Fitting a nanobody to a cAMP phosphodiesterase

A protein surface that mixes hydrocarbon with polar groups poses a problem for any binder. Burying the hydrocarbon is favorable, but each polar group buried with it loses water and needs a new hydrogen-bonding partner. The target here, a cAMP phosphodiesterase from Synechococcales (possibly a single domain of it), presented such a surface across its helices and neighboring loops. All structures and binding effects described here were computed, and none was measured.

Target sequence: MALPLLLAGGAAQAAPATQAEMNLYTRIAAVNVCISRTAGVDFDKSVAIAGETIAQLIQGQHQGQIQQVPGKTLTIEELRKGSINSAVLGAAEICPKSVPPEVMKKVEAALKQAGAKAPAPSK

Starting nanobody sequence: QVQLQESGGGLVQAGGSLRLSCAASGTLFFTLGDGWYRQAPGKERELVASITSSGSTKYADSVKGRFTISRDNAKNTVYLQMNSLKPEDTAVYYCAVVAGKDFLSLELNMYWGQGTQVTVSS

Predicted starting complex, target first:
Amino acid sequence: MALPLLLAGGAAQAAPATQAEMNLYTRIAAVNVCISRTAGVDFDKSVAIAGETIAQLIQGQHQGQIQQVPGKTLTIEELRKGSINSAVLGAAEICPKSVPPEVMKKVEAALKQAGAKAPAPSK
Amino acid sequence: QVQLQESGGGLVQAGGSLRLSCAASGTLFFTLGDGWYRQAPGKERELVASITSSGSTKYADSVKGRFTISRDNAKNTVYLQMNSLKPEDTAVYYCAVVAGKDFLSLELNMYWGQGTQVTVSS
Repeated sequence: MALPLLLAGGAAQAAPATQAEMNLYTRIAAVNVCISRTAGVDFDKSVAIAGETIAQLIQGQHQGQIQQVPGKTLTIEELRKGSINSAVLGAAEICPKSVPPEVMKKVEAALKQAGAKAPAPSK
Repeated sequence: QVQLQESGGGLVQAGGSLRLSCAASGTLFFTLGDGWYRQAPGKERELVASITSSGSTKYADSVKGRFTISRDNAKNTVYLQMNSLKPEDTAVYYCAVVAGKDFLSLELNMYWGQGTQVTVSS
């Protein structure tokens, strides 16, 4: 018996994060912001912490790859930016009163612009 | 390319039930929410029900207590259970999704399905 049957490390070559995994990570980040805000952490620090947590997770677990950006390994800086943006959008949905008014205005403007660019189909 | 496909519409007698489904395909970034809208002939489209990514729901007053929105995240599908249907519920029903345009920006897109006809006979 030269080697144990259990192979360590091989399965750690994780596939890109699936859309379902990214949805879960985004929800976790947003809830973390809301909890941090309730604990008295300022908003900028709250989103930086939540965004860094998710960025490190994607880098470590998925080697910087997500299915929604096929064929690209995202840099840690890109992961931070995208994860922070996701946390902001999620917090605006879950705990809008904990989000600074100027940030809420940006989110609301983005929603209005999205509605204007994609007119409803007619039948 | 994101595509939304509604199913489950049809003809039903007043008092009956239908369950609408909306399946999303293609690449969606962080979804903020899903909604069902309806448009009757000669009328403006109206929001019927919405559900956020956190599970919070809202309903039009005209459907409260009769319609239920839900989401199956594993199937990337949103549902509208319609009970106690009335002739006034006759319309084309559309699903819509608000989601991020890409991973890096705060830009958002709104995506629409093609619609499914619901007809409630008296």

In the starting model, the binder's third recognition loop, CDR3, placed Phe103 among mostly nonpolar target residues and laid Leu106 and Leu108 against the target's Leu89. CDR1 also reached Leu89, CDR2 hydrogen-bonded to the target's Glu93, and the framework met the target's C-terminal tail. Each new design was made from the best design so far and compared with it.

The Phe103→Leu and Asn109→Glu variant was predicted to bind far less strongly than the starting nanobody. The ring of Phe103 had rested against the target's Met22, Ile66, Leu74, Leu79 and Gly82, whereas Asn109 had only grazed the target's Ala114. Leucine is smaller and lacks a flat face, so it may have filled the ring's space poorly. However, the variant could not be placed reliably on the target, and the new charge may also have contributed. Both substitutions were dropped.

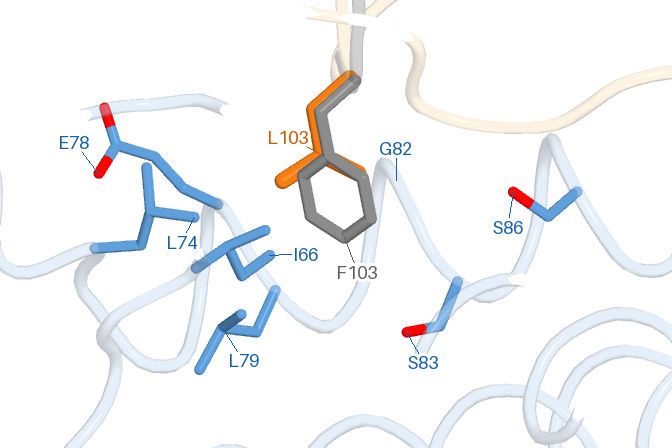
Phe103→Leu, with the old side chain in gray, the new one in orange, and target residues including Ile66, Leu74 and Leu79 in blue. The close-ups each come from a single predicted structure, whose polar contacts are dashed; a bond that most other predictions lack is treated as absent in the text.

With Leu28→Ser, Phe30→Gln and Leu32→Lys installed in CDR1, the nanobody was predicted to be an inferior binder. Leu28 had made backbone hydrogen bonds to the target's Gln19 and Gln68, Phe30 had touched its Thr26, Ser86 and Leu89, and Leu32 had also leaned on Leu89. Making all three polar plausibly cost hydrophobic packing, although no dependable model of the complex emerged to show this. The starting design was retained.

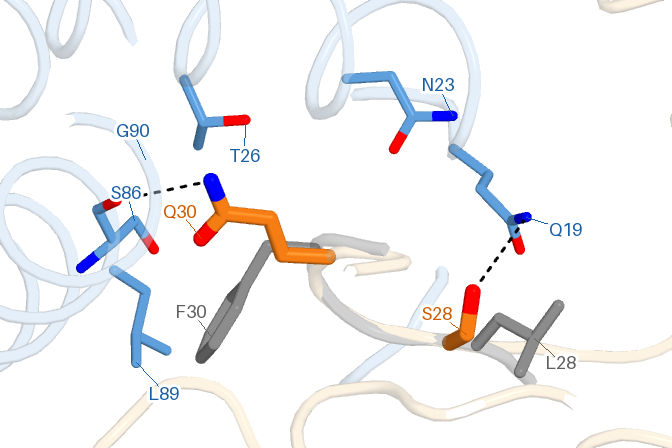
Phe30→Gln and Leu28→Ser, with target residues including Gln19, Thr26, Ser86 and Leu89.

When Ser53→Thr and Leu108→Met were engineered into the binder, it became a looser predicted partner. Ser53 in CDR2 had made a backbone hydrogen bond to the target's Arg27, and Leu108 had nestled against its Leu89, Ala110 and Leu111. Both substitutions were chemically modest, and with the new binding geometry uncertain, the contacts did not explain the loss. Neither was kept.

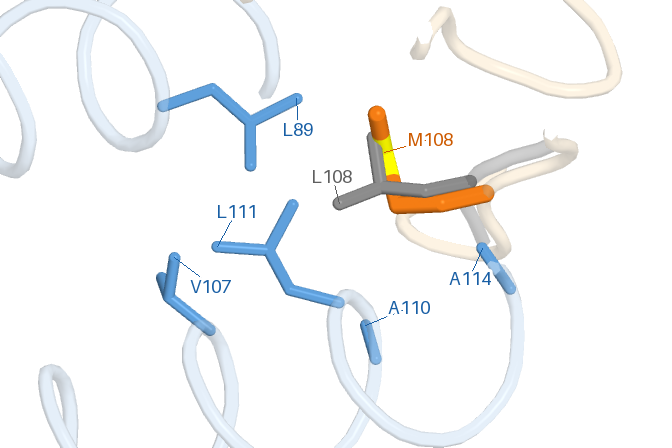
Leu108→Met beside the target's Leu89, Ala110 and Leu111.

The Leu32→Pro variant was computed to bind less strongly than the starting design and was set aside. Proline shortens the side chain, restricts the backbone and removes its amide hydrogen. Since the earlier design with lysine here had also fared worse, losing leucine's contact with the target's Leu89 was a plausible common cause, though this complex too could not be modelled with confidence.

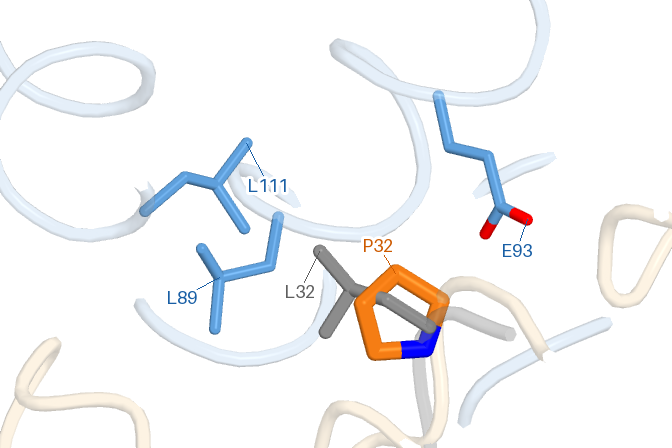
Leu32→Pro near the target's Leu89, Glu93 and Leu111.

With Leu106→Ile, Leu108→Asn and Asn109→Tyr in place, the nanobody was predicted to be a far inferior binder. The two leucines had together covered the target's Asn85, Leu89, Ala110 and Leu111, while Asn109 had made little contact. A polar amide at position 108 would suit its nonpolar surroundings poorly, but three simultaneous substitutions and no trustworthy structure left the cause open. The starting nanobody remained the best design so far.

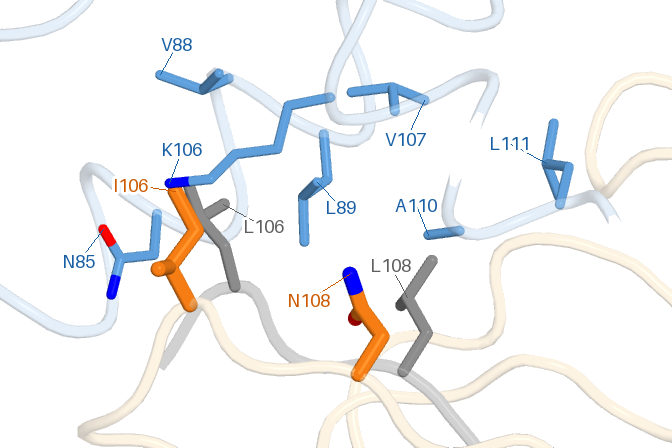
Leu108→Asn and Leu106→Ile, with target residues including Asn85, Leu89, Ala110 and Leu111.

Introducing Leu106→Met made the binder a tighter predicted partner. Methionine kept leucine's contacts with the target's Asn85 and Leu89 and also reached Val88 on the same helix. Its longer, unbranched side chain probably followed the helix surface more closely. This substitution was carried forward.

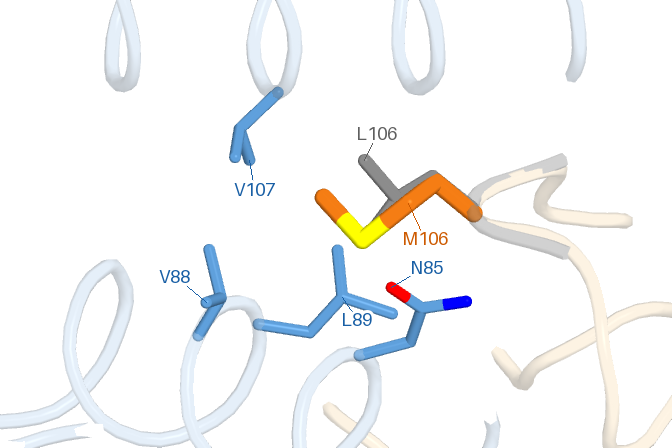
Leu106→Met against the target's Asn85, Val88 and Leu89.

The Gly33→Tyr variant was expected to bind about as strongly as the best design so far. Neither glycine nor tyrosine at this CDR1 position touched the target consistently. Elsewhere, the binder's Ser54 gained hydrogen bonds to the target's Glu93 without a clear benefit, a reminder that extra contacts in a model need not improve it. Glycine stayed.

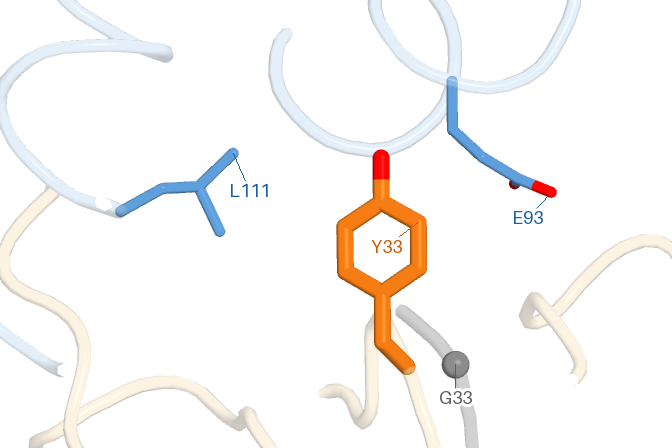
Gly33→Tyr, with the target's Glu93 and Leu111.

With Gly100→Arg installed in CDR3, the nanobody was predicted to be a superior binder. Glycine had made no lasting contact. Arginine hydrogen-bonded to the target's Ser86 and the backbone of its Gly82, while lying against its Asn85 and Leu89. It seemed to match this mixed surface by offering a hydrocarbon stem for packing and a tip rich in hydrogen-bond donors. Arg100 joined Met106 in the best design so far.

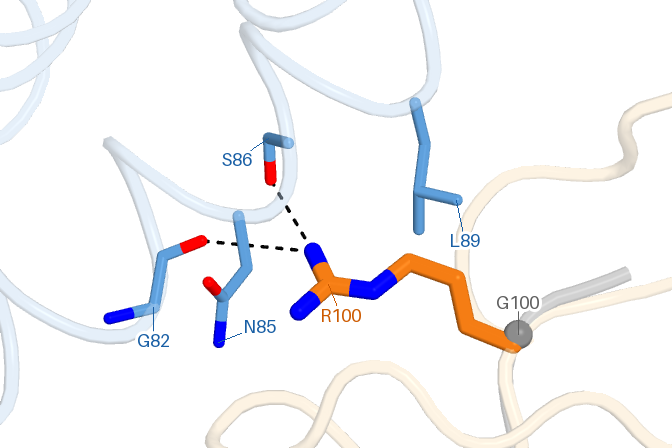
Gly100→Arg beside the target's Gly82, Asn85, Ser86 and Leu89.

When Val98→Ile, Leu104→Val and Leu108→Phe were built into CDR3, the target gained a tighter predicted partner. Ile98 settled against the target's Leu111, which valine had only brushed. Val104 preserved the contact with the target's Glu78 and the backbone hydrogen bond to its Asn85, and also touched its Lys81. Phe108 met the same residues as leucine had. In CDR1, Phe30 gained contact with the target's Gln68 as Thr27 lost it, and Leu28 gave up its backbone hydrogen bonds. Better CDR3 packing may have outweighed these losses, but no single substitution could be credited. All three were kept.

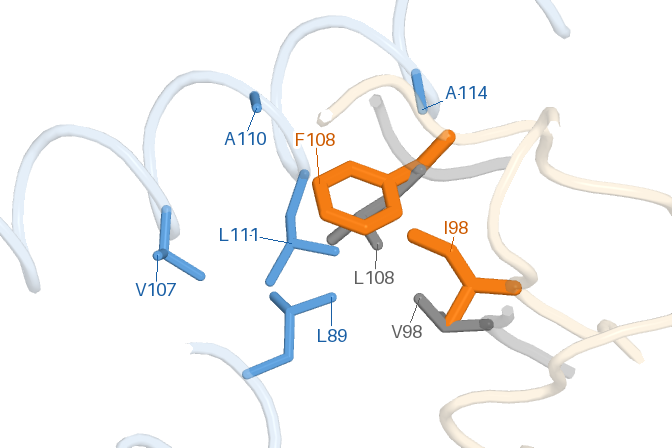
Leu108→Phe and Val98→Ile, with target residues including Leu89, Ala110 and Leu111.

The Phe29→Pro and Ser53→Glu variant was computed to bind more strongly than the best design so far. Where Phe29 had rested against the target's Gln68, Pro29 made a backbone hydrogen bond to it. Ser53 by then only skimmed the target's Glu93, whereas the longer glutamate hydrogen-bonded to its Asn23. The binder's Thr27 and Trp112 picked up the target's Pro70 and Pro119, respectively, while some other contacts lapsed, including a hydrogen bond from Trp112 to the target's tail. Proline may have steadied CDR1 and glutamate may have added useful reach, but their effects were not separated. Both were carried forward.

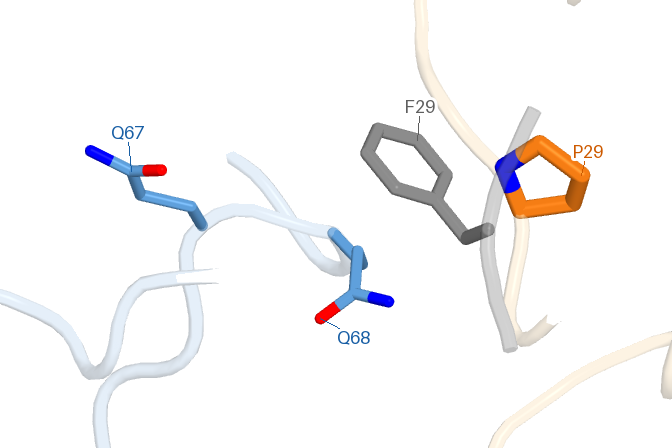
Phe29→Pro next to the target's Gln67 and Gln68.

With Phe103→Tyr installed, the nanobody was predicted to be a roughly equivalent binder. Tyrosine retained the ring's contacts and added packing and a hydrogen bond with the target's Ser83. That bond may only have repaid the cost of taking the hydroxyl out of water. Together with the earlier leucine-containing design, this suggested that the aromatic ring was what mattered. Phe103 was retained.

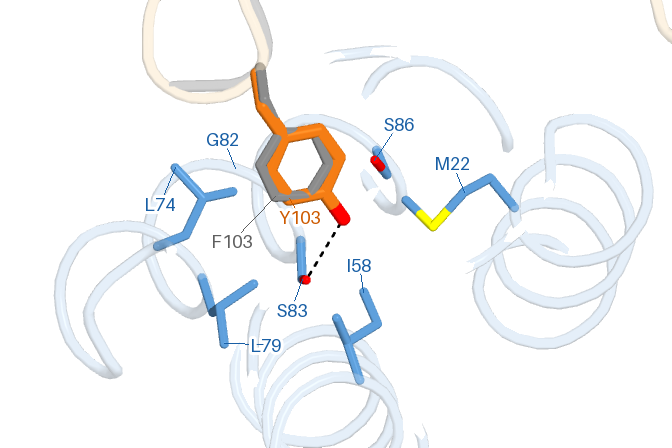
Phe103→Tyr among target residues including Met22, Leu74, Leu79 and Ser83.

Engineering Arg100→Trp into the binder made it a far looser predicted partner. Tryptophan lay against the target's Asn85, Ser86 and Leu89, but arginine's hydrogen bonds to Gly82 and Ser86 were gone. Other contacts shifted too, with the binder's Met106 losing the target's Val88. The bulky ring probably both sacrificed polar interactions and disturbed the surrounding fit. Arginine, favored over both glycine and tryptophan, stayed.

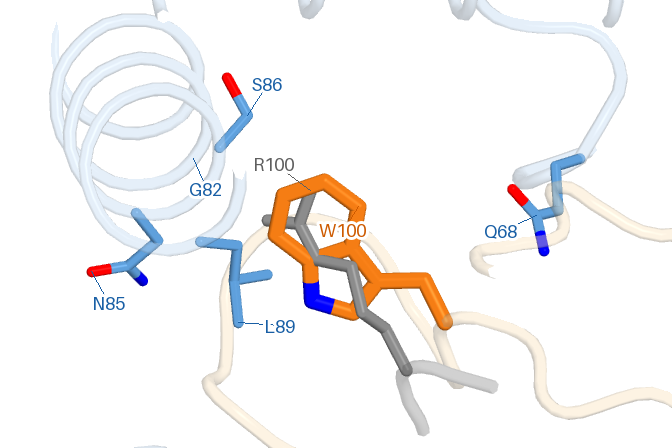
Arg100→Trp beside the target's Gly82, Asn85, Ser86 and Leu89.

The Thr27→Ser variant was expected to bind about as strongly as the best design so far. Removing threonine's methyl group ended its contact with Pro70 in a target loop, which suggested that this contact contributed little. The substitution was not adopted.

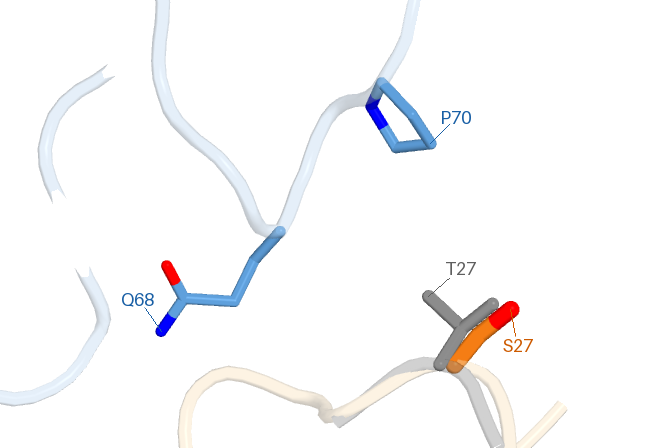
Thr27→Ser near the target's Gln68 and Pro70.

With Phe108→Leu restoring the original residue, the nanobody was modelled as an essentially equivalent binder. Leucine held on to the target's Ala110 and Leu111 but no longer reached its Leu89, while the binder's Ile98 and Arg100 gained contacts with the target's Ala114 and Asn85, respectively. The ring thus appeared dispensable in this setting, hinting that the earlier gain had owed more to Ile98, Val104 or both. Phe108 remained in place.

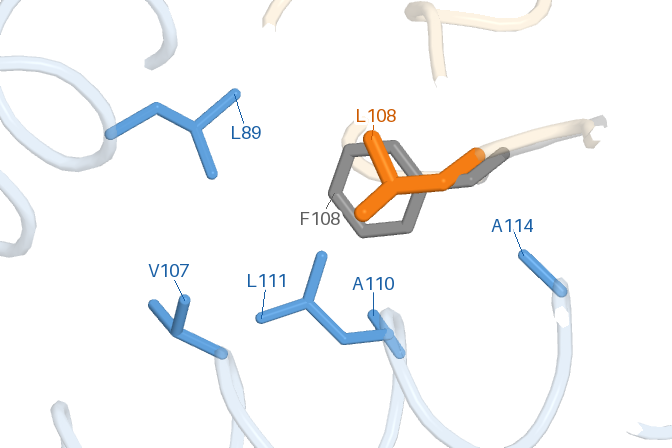
Phe108→Leu, with target residues including Leu89, Ala110 and Leu111.

When Gly33→Tyr and Met110→Thr were introduced together, predicted binding was about unchanged. Tyr33 only grazed the target's Leu111 and Gly115. In CDR3, Thr110 exchanged methionine's contact with the target's Gly115 for a hydrogen bond to the backbone of its Ala114, and the binder's Ile98 lost touch with Leu111. These gains and losses may have cancelled, and neither substitution was kept.

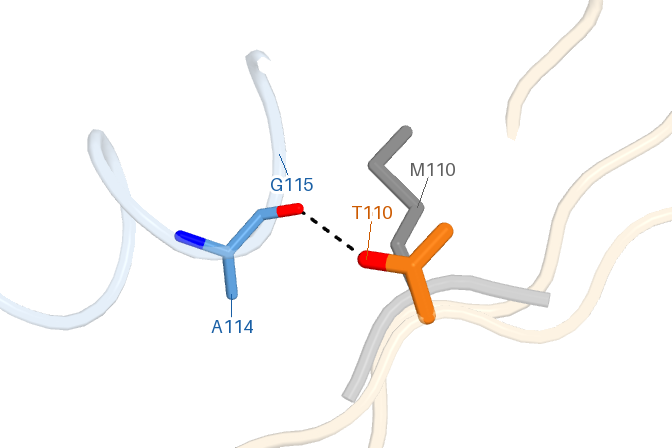
Met110→Thr beside the target's Ala114 and Gly115.

The best design overall carried Phe29→Pro, Ser53→Glu, Val98→Ile, Gly100→Arg, Leu104→Val, Leu106→Met and Leu108→Phe. It was predicted to bind far more strongly than the starting nanobody, and its interface was modelled with confidence.

Final nanobody sequence: QVQLQESGGGLVQAGGSLRLSCAASGTLPFTLGDGWYRQAPGKERELVASITESGSTKYADSVKGRFTISRDNAKNTVYLQMNSLKPEDTAVYYCAVIARKDFVSMEFNMYWGQGTQVTVSS

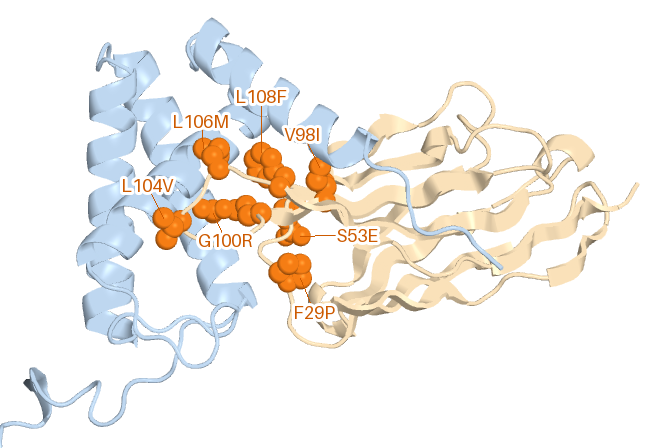
The whole final complex, with the target in pale blue, the binder in pale orange, and the side chains that differ from the start as orange spheres.

For this target, the predictions favored an interface carried mainly by CDR3. They favored an aromatic ring at binder position 103, facing the target's Met22, Ile66, Leu74 and Leu79. The clearest gains came from a long hydrogen-bond donor, arginine, at 100, reaching the target's Gly82 and Ser86, and a flexible nonpolar methionine at 106, reaching its Val88. Either leucine or phenylalanine served at 108. Isoleucine at 98, valine at 104, proline at 29 and glutamate at 53 were supported only in combinations, while the binder's unaltered Thr52 and Ser54 supplied hydrogen bonds to the target's Glu93.

The predictions disfavored tryptophan at binder position 100 and proline at 32, as well as designs that removed the ring at 103 or put polar side chains in place of the nonpolar ones at 28, 30, 32 or 108. Overall, they favored keeping the target's nonpolar patches covered while giving the polar groups beside them a hydrogen-bonding partner.